Our target was an ester cyclase from an unclassified Nitratireductor.

Target sequence: MTVESKEQGVRDVIDAYVEAMNHGDIERLRQIFAPDCEIQGVTGTGAFSFAASIWRQLHDSLNMKLVVEDCVVEKNRAAVRFRETGRWTAPFLDFDAPTGNSYELVAMEWFEIENNQVQKRWGVRDAAAQARQLGFPVAAGPVRPKEDAA

Starting minibinder: SEAKRRYLATAAKMTKTLEELEKQVFAHPYMLQDDKINAILDIRIIKLFIKDVSAQEVLDVNDAKDAIKKFKELAARVRKGLAEADEAGKQ

Co-folded model of the target and the binder:
Amino acid sequence: MTVESKEQGVRDVIDAYVEAMNHGDIERLRQIFAPDCEIQGVTGTGAFSFAASIWRQLHDSLNMKLVVEDCVVEKNRAAVRFRETGRWTAPFLDFDAPTGNSYELVAMEWFEIENNQVQKRWGVRDAAAQARQLGFPVAAGPVRPKEDAA
Amino acid sequence: SEAKRRYLATAAKMTKTLEELEKQVFAHPYMLQDDKINAILDIRIIKLFIKDVSAQEVLDVNDAKDAIKKFKELAARVRKGLAEADEAGKQ
């Protein structure tokens, strides 16, 4: 198997992951992830179900959509830069008063692929930017000084 | 099972602690808004993980250990953030 063929296989899994995420297809995501996968450092049999509980809310409550802006693949590993968008229309993480506001942020996700399945996945997102754009109800406090505010 | 009963008791204590920390973060007069937001979201996510592990029909011991570890790390970070915000307010 050539390096290019193996790396295309990795890209195909990423494409399937993105399609499933964008459709909220948790059953398909279960098939895309290895049964013993690691997600965000969680390694037990509950790793997928916990991630799925968050992904379900992102889809159902925020109508999250992922667009791949760039994808770097080396061997069985991929780093993907996403543009994530959505709109807050239903309760999310027990915040019960959706605002109808939209959000857009950058997310970075790391994948390790084995046997055409995701074996490990790590991700980071600018959750504070999401919360500010969506209008999550947090108490006022000092904001980080900006140059013109200093 | 005995392991599940012990975990459920621990999970109740962890959840109560996170609820108390969330109240302290929310009410803090000097903690930066972004720090509040990040702490509250982390608290909500770890509470959900604790709850998901509690709901397992057969407890996965590794998941229980991971929940306890994530709780301890988060609680320590949030307490440190609160203490730093207290100190900043003295200036």
């Amino acid at each position: 198997m050539t390096v290019e063929s193996k790396e295309q296989g990795v890209r195909d899994v990423i494409d399937a992951y993105v399609e499933a995420m964008n459709h909220g297809d948790i059953e398909r995501l279960r098939q895309i992830f290895a049964p013993d996968c690691e997600i965000q450092g969680v390694t037990g049999t509950g790793a997928f179900s916990f991630a799925a509980s968050i992904w379900r809310q992102l889809h159902d409550s925020l109508n999250m959509k992922l667009v791949v802006e760039d994808c770097v693949v080396e061997k069985n590993r991929a780093a993907v830069r996403f543009r994530e968008t959505g709109r807050w229309t239903a309760p999310f993480l027990d915040f019960d008063a959706p605002t109808g506001n939209s959000y857009e942020l950058v997310a970075m996700e790391w994948f390790e692929i084995e046997n055409n399945q995701v074996q490990k996945r790590w991700g980071v997102r600018d959750a504070a930017a999401q919360a500010r754009q969506l209008g999550f109800p947090v108490a006022a406090g000092p904001v980080r000084p900006k140059e013109d505010a200093a | 099972s005995e392991a599940k009963r012990r975990y459920l008791a621990t999970a109740a204590k962890m959840t109560k602690t996170l609820e108390e920390l969330e109240k302290q973060v929310f009410a803090h007069p000097y903690m930066l808004q972004d720090d509040k937001i990040n702490a509250i979201l982390d608290i909500r996510i770890i509470k959900l993980f604790i709850k998901d592990v509690s709901a397992q029909e057969v407890l996965d011991v590794n998941d229980a250990k991971d929940a306890i570890k994530k709780f301890k790390e988060l609680a320590a970070r949030v307490r440190k953030g609160l203490a730093e915000a207290d100190e900043a307010g003295k200036q």

All the structures and binding effects here came from predictions, not measurements.

## Round 1

We began with L to E at position 32 and L to A at position 74. The predicted interaction with the target benefited. Binder loop residue 32 gave up its packing on target P142, while position 74 had no steady contact either way. Elsewhere, binder K36 gained packing on target V138. These contacts offered no clear explanation, but the pair became our reference, the best design so far.

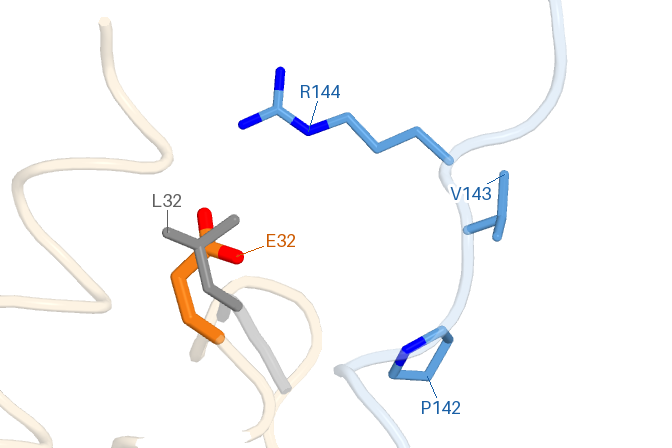
L to E at position 32, with the old side chain gray, the new one orange, and target P142, V143 and R144 blue. Here and below, any dashes link polar atoms that lie close in one sampled model; the text follows the consensus of the predictions, so the two can differ.

## Round 2

Next came L to E at position 41, I to V at 45 and G to D at 89. Basically, they pushed predicted binding sharply downward. In the binder's second helix, L41 had rested against target A127 and F136, whereas glutamate only grazed the surface. Binder V45 kept isoleucine's partners, and position 89 had none. A charge in a hydrophobic patch was the likeliest cause, though no substitution was isolated.

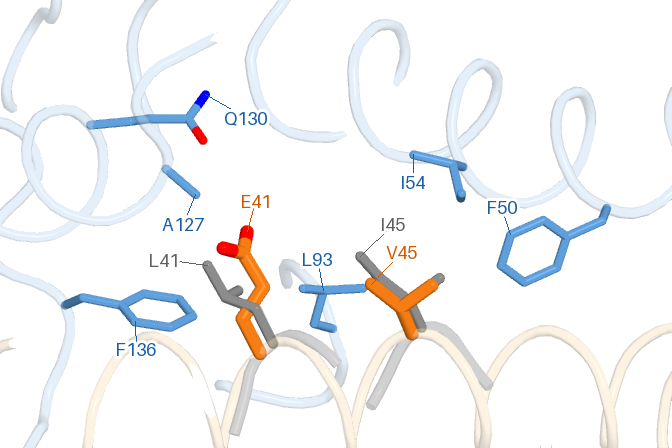
I to V at 45 and L to E at 41, with target F50, I54, A127 and F136.

## Round 3

This round combined L to R at position 41, R to L at 44 and F to W at 49. The modelled interaction lost much strength against the reference. Binder R41 hydrogen-bonded to target Q130 but left F136. Binder L44 could not replace arginine's hydrogen bonds to the backbone of target L93 and D94. Either loss may have mattered, while binder W49 retained phenylalanine's partners.

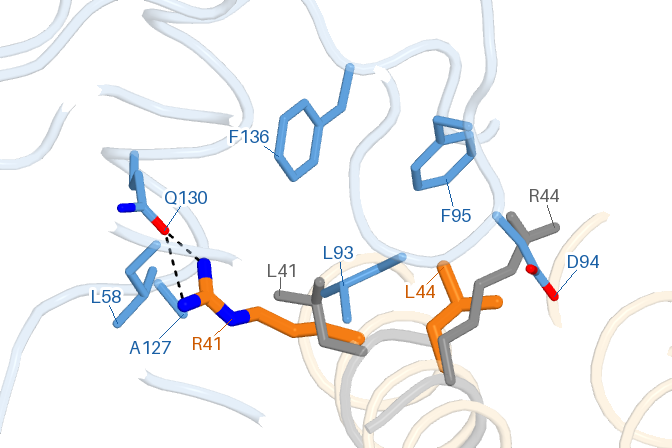
R to L at 44 and L to R at 41, with target L93, D94, Q130 and F136.

## Round 4

With L to I at position 41, R to W at 44 and D to E at 52, the binder was predicted to bind less strongly. Its I41 merely brushed target A127, suggesting that shape mattered as well as hydrophobicity. Binder W44 lay against the target's L93 loop without arginine's hydrogen bonds, another plausible cost. Binder E52 preserved the bond to target S53.

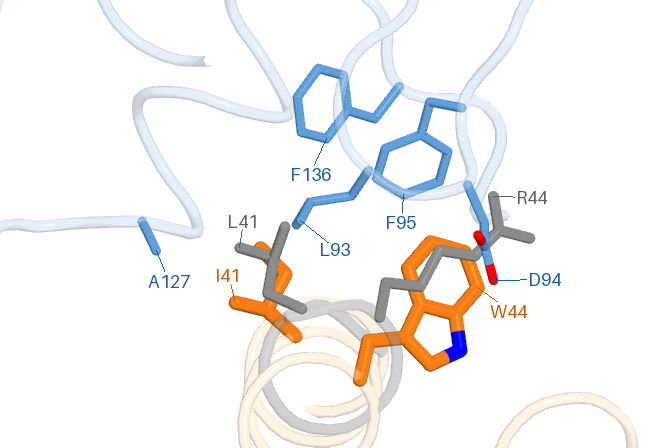
R to W at 44 and L to I at 41, with target L93, D94, F95, A127 and F136.

## Round 5

Here we had A to Y at position 39 and N to D at 62. The computed interaction suffered. Binder position 39 made no lasting contact before or after. In the binder's third helix, N62 had hydrogen-bonded to target T45, which aspartate hardly reached. Losing the amide's hydrogen-bond donor may have hurt, though the tyrosine could have contributed.

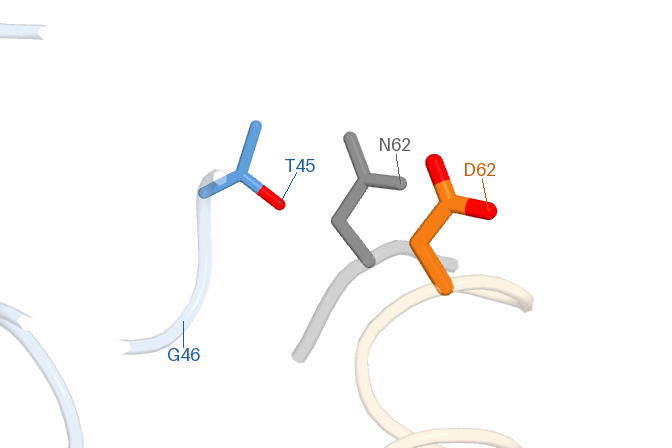
N to D at 62, with target T45 and G46.

## Round 6

A single substitution, F to I at position 49, pushed predicted binding downward. The binder's ring, on the second helix, had covered target S49 and F50. Isoleucine reached only F50, and binder I45 and I46 lost their own packing on that residue. The branched side chain apparently supported this hydrophobic cluster less well.

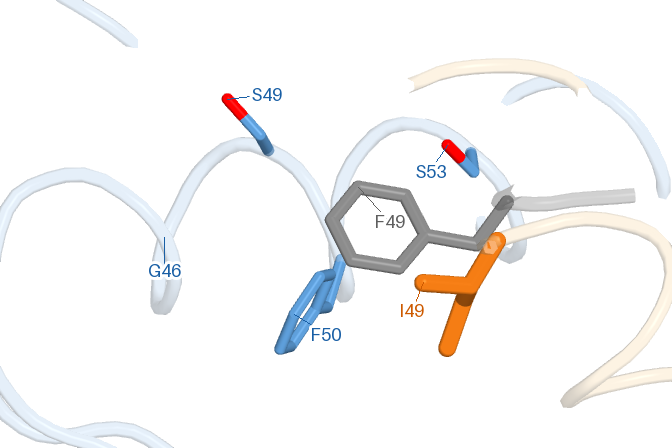
F to I at 49, with target G46, S49, F50 and S53.

## Round 7

Then came F to K at position 49. The modelled interaction roughly kept the strength of the reference, which stayed in place. Lysine also lost target S49 and retained F50, perhaps through its long, flexible carbon chain, so a ring seemed dispensable. Binder L41 lost packing too, and the contacts did not fully explain why lysine fared better than isoleucine.

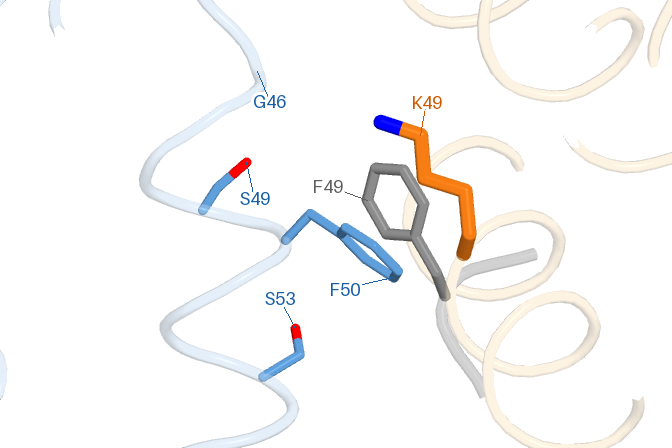
F to K at 49, with target G46, S49, F50 and S53.

## Round 8

Given F to A at position 26 and D to E at both 34 and 63, the binder was expected to bind about as strongly. Its A26 lost packing on target V138, and its E34 exchanged a salt bridge with target R132 for proximity to negatively charged D126. Binder E63 kept a hydrogen bond to target S49 and added packing there. Gains and losses may have cancelled, and the reference stood.

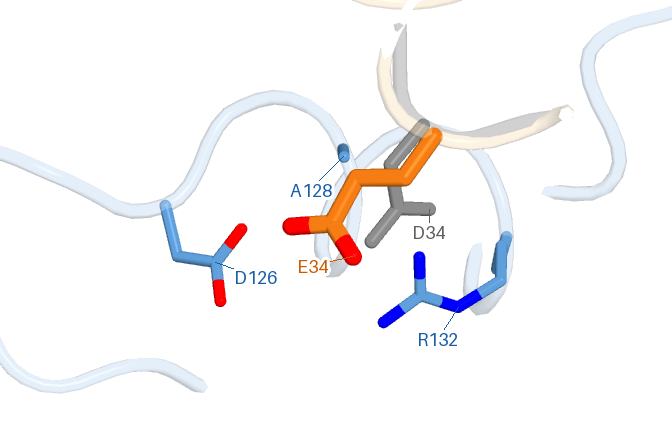
D to E at 34, with target D126, A128 and R132.

## Round 9

The substitutions here were H to R at position 28, M to F at 31 and N to W at 38. The predicted interaction benefited. Binder loop positions 28 and 31 made little or no contact. Where binder N38 had skimmed the surface, tryptophan settled against target V42, A127 and A128, plausibly filling unused hydrophobic space. Binder E32 also gained a salt bridge to target R144. Credit could not be divided, and all three substitutions entered the reference.

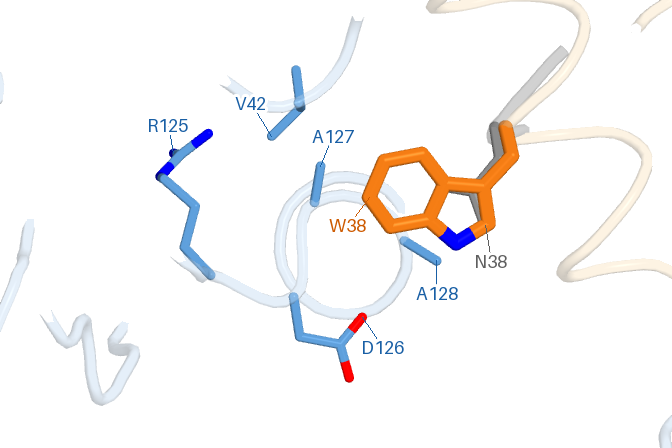
N to W at 38, with target V42, A127 and A128.

## Round 10

We moved to Y to S at position 30, Q to I at 33 and I to N at 37. Basically, these drove predicted binding far downward. Binder I37 had nestled among target A128, A131 and V138, but polar asparagine held only V138. The backbone hydrogen bond from binder position 33 to target P142 vanished, as did binder Y30's faint contact. The binder shifted and lost salt bridges to target R132 and R144, suggesting that this stretch had helped seat it.

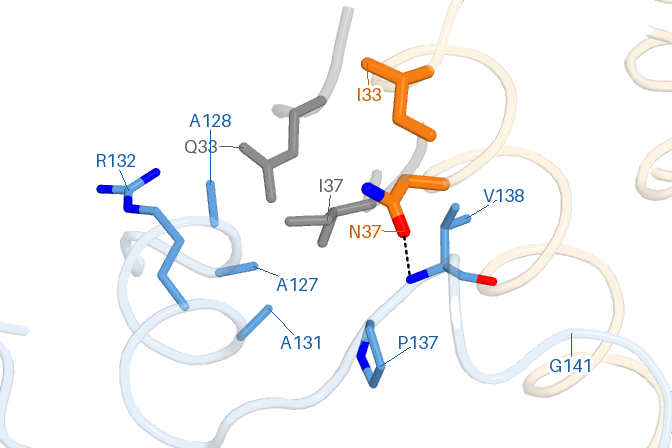
I to N at 37 and Q to I at 33, with target A128, A131, R132 and V138.

## Round 11

With A to K at position 9, the computed interaction kept about the strength of the reference. This site on the binder's first helix had no stable target contact with either side chain, which probably explained its tolerance, although some contacts changed elsewhere. The lysine was not carried forward.

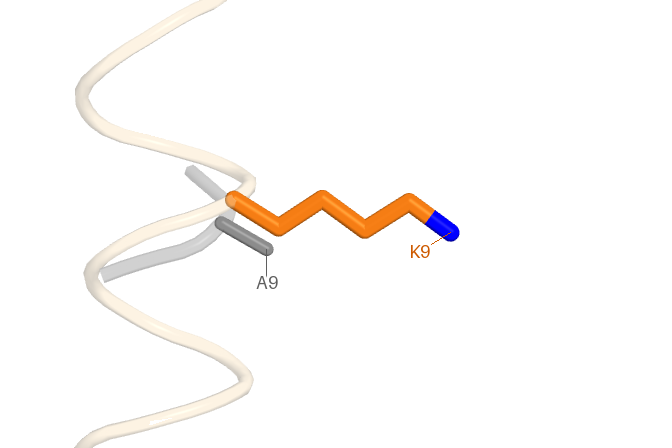
A to K at 9, with no target residue near enough to draw.

## Round 12

Edited by R to K at position 44, F to W at 49 and D to E at 52, the binder was predicted to hold the target less strongly. Its K44 formed a salt bridge with target D94 but lost the hydrogen bond to L93's backbone. Binder E52 kept the salt bridge to target R56 but lost the bond to S53, while binder W49 kept the same partners. Preserving charge was apparently not enough, though the bulkier ring may also have cost something.

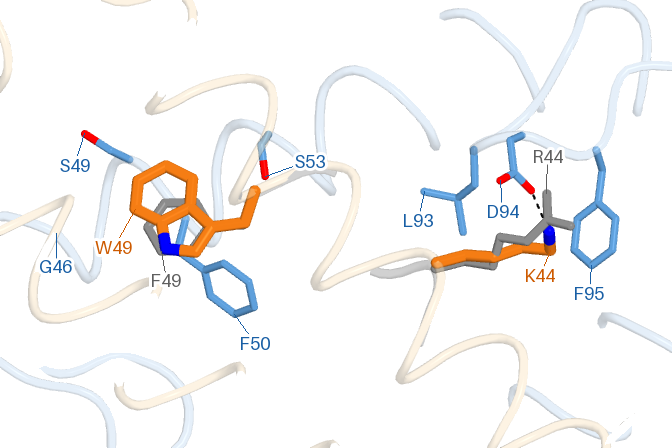
R to K at 44 and F to W at 49, with target S49, F50, L93, D94 and F95.

## Round 13

I to M at position 40 and D to Y at 52 together pushed modelled binding steeply downward. Binder M40 retained target F95 and added V138. Binder Y52 abandoned aspartate's polar links to target S53 and R56, lying instead against G46, S49 and F50, and the binder moved on the target. The new contacts probably reflected displacement by a bulky ring more than a better fit.

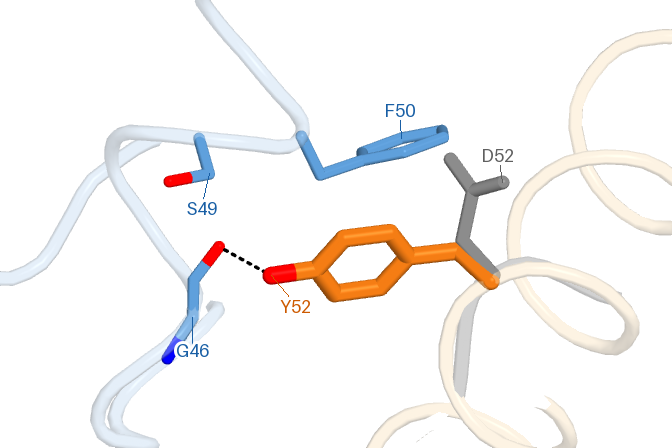
D to Y at 52, with the old binder laid onto the new pose beside target G46, S49 and F50.

## Round 14

This variant carried Y to M at position 30, E to R at 32 and D to S at 35. Its predicted interaction lost strength against the reference. Binder E32 and D35 had both formed salt bridges with target R144. Serine made no steady contact, and arginine put positive charge beside positive charge. Electrostatics seemed the likely cause, since binder Y30 had only a glancing contact to lose.

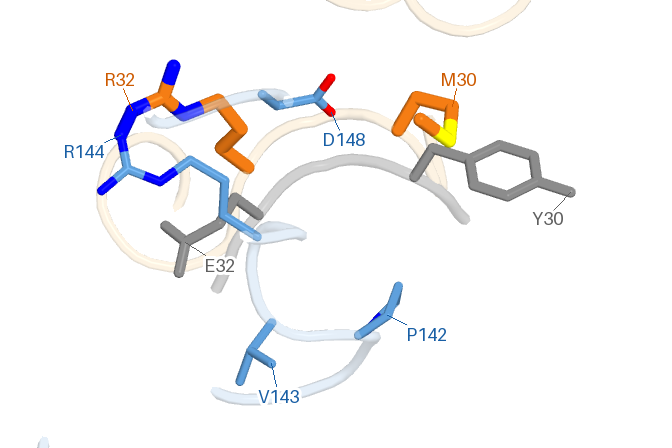
E to R at 32 and Y to M at 30, with target P142, V143, R144 and D148.

## Round 15

With D to Q at position 66, the binder was predicted to bind more strongly. Aspartate, on its third helix, had scarcely reached target G46, A47 and F50. Glutamine packed against them and hydrogen-bonded to target S49 and the backbone of A47. Its extra reach and neutral amide presumably outweighed the loss of binder D52's salt bridge to target R56. The substitution was kept.

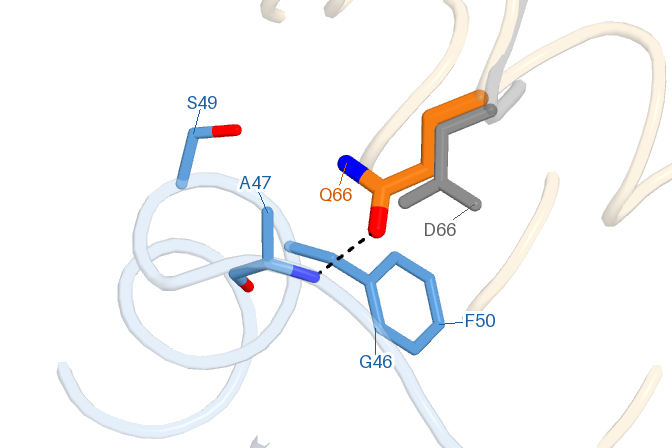
D to Q at 66, with target G46, A47, S49 and F50.

## What the predictions favored

That variant was the best overall, with far stronger predicted binding than the start. It carried E32 and A74 from round 1, R28, F31 and W38 from round 9, and Q66.

Final sequence: SEAKRRYLATAAKMTKTLEELEKQVFARPYFEQDDKIWAILDIRIIKLFIKDVSAQEVLDVNDAKQAIKKFKEAAARVRKGLAEADEAGKQ

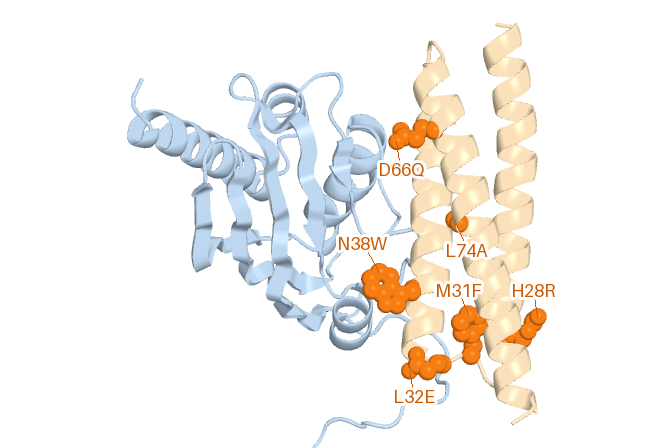
The final complex, with the target pale blue, the binder pale orange and side chains that differ from the start as orange spheres.

So what did this target want? The predictions favored a hydrophobic face on the binder's second helix: I37, W38 and L41 around target A127 and A128, and I45 and F49 against target F50. Binder position 49 accepted lysine, but isoleucine cost predicted strength.

Around that face, they favored well-placed polar groups: binder R44 for the backbone of target L93 and D94, binder D52 for target S53, and acids at binder positions 32 and 35 for target R144. Binder Q66, reaching target A47 and S49, was the only gain isolated to one substitution, and most other preferences were inferred from combinations.

The changes to avoid, by these predictions, were polar residues at binder position 37, charge or altered branching at 41, replacing arginine at 44, a larger side chain at 52, and positive charge facing target R144.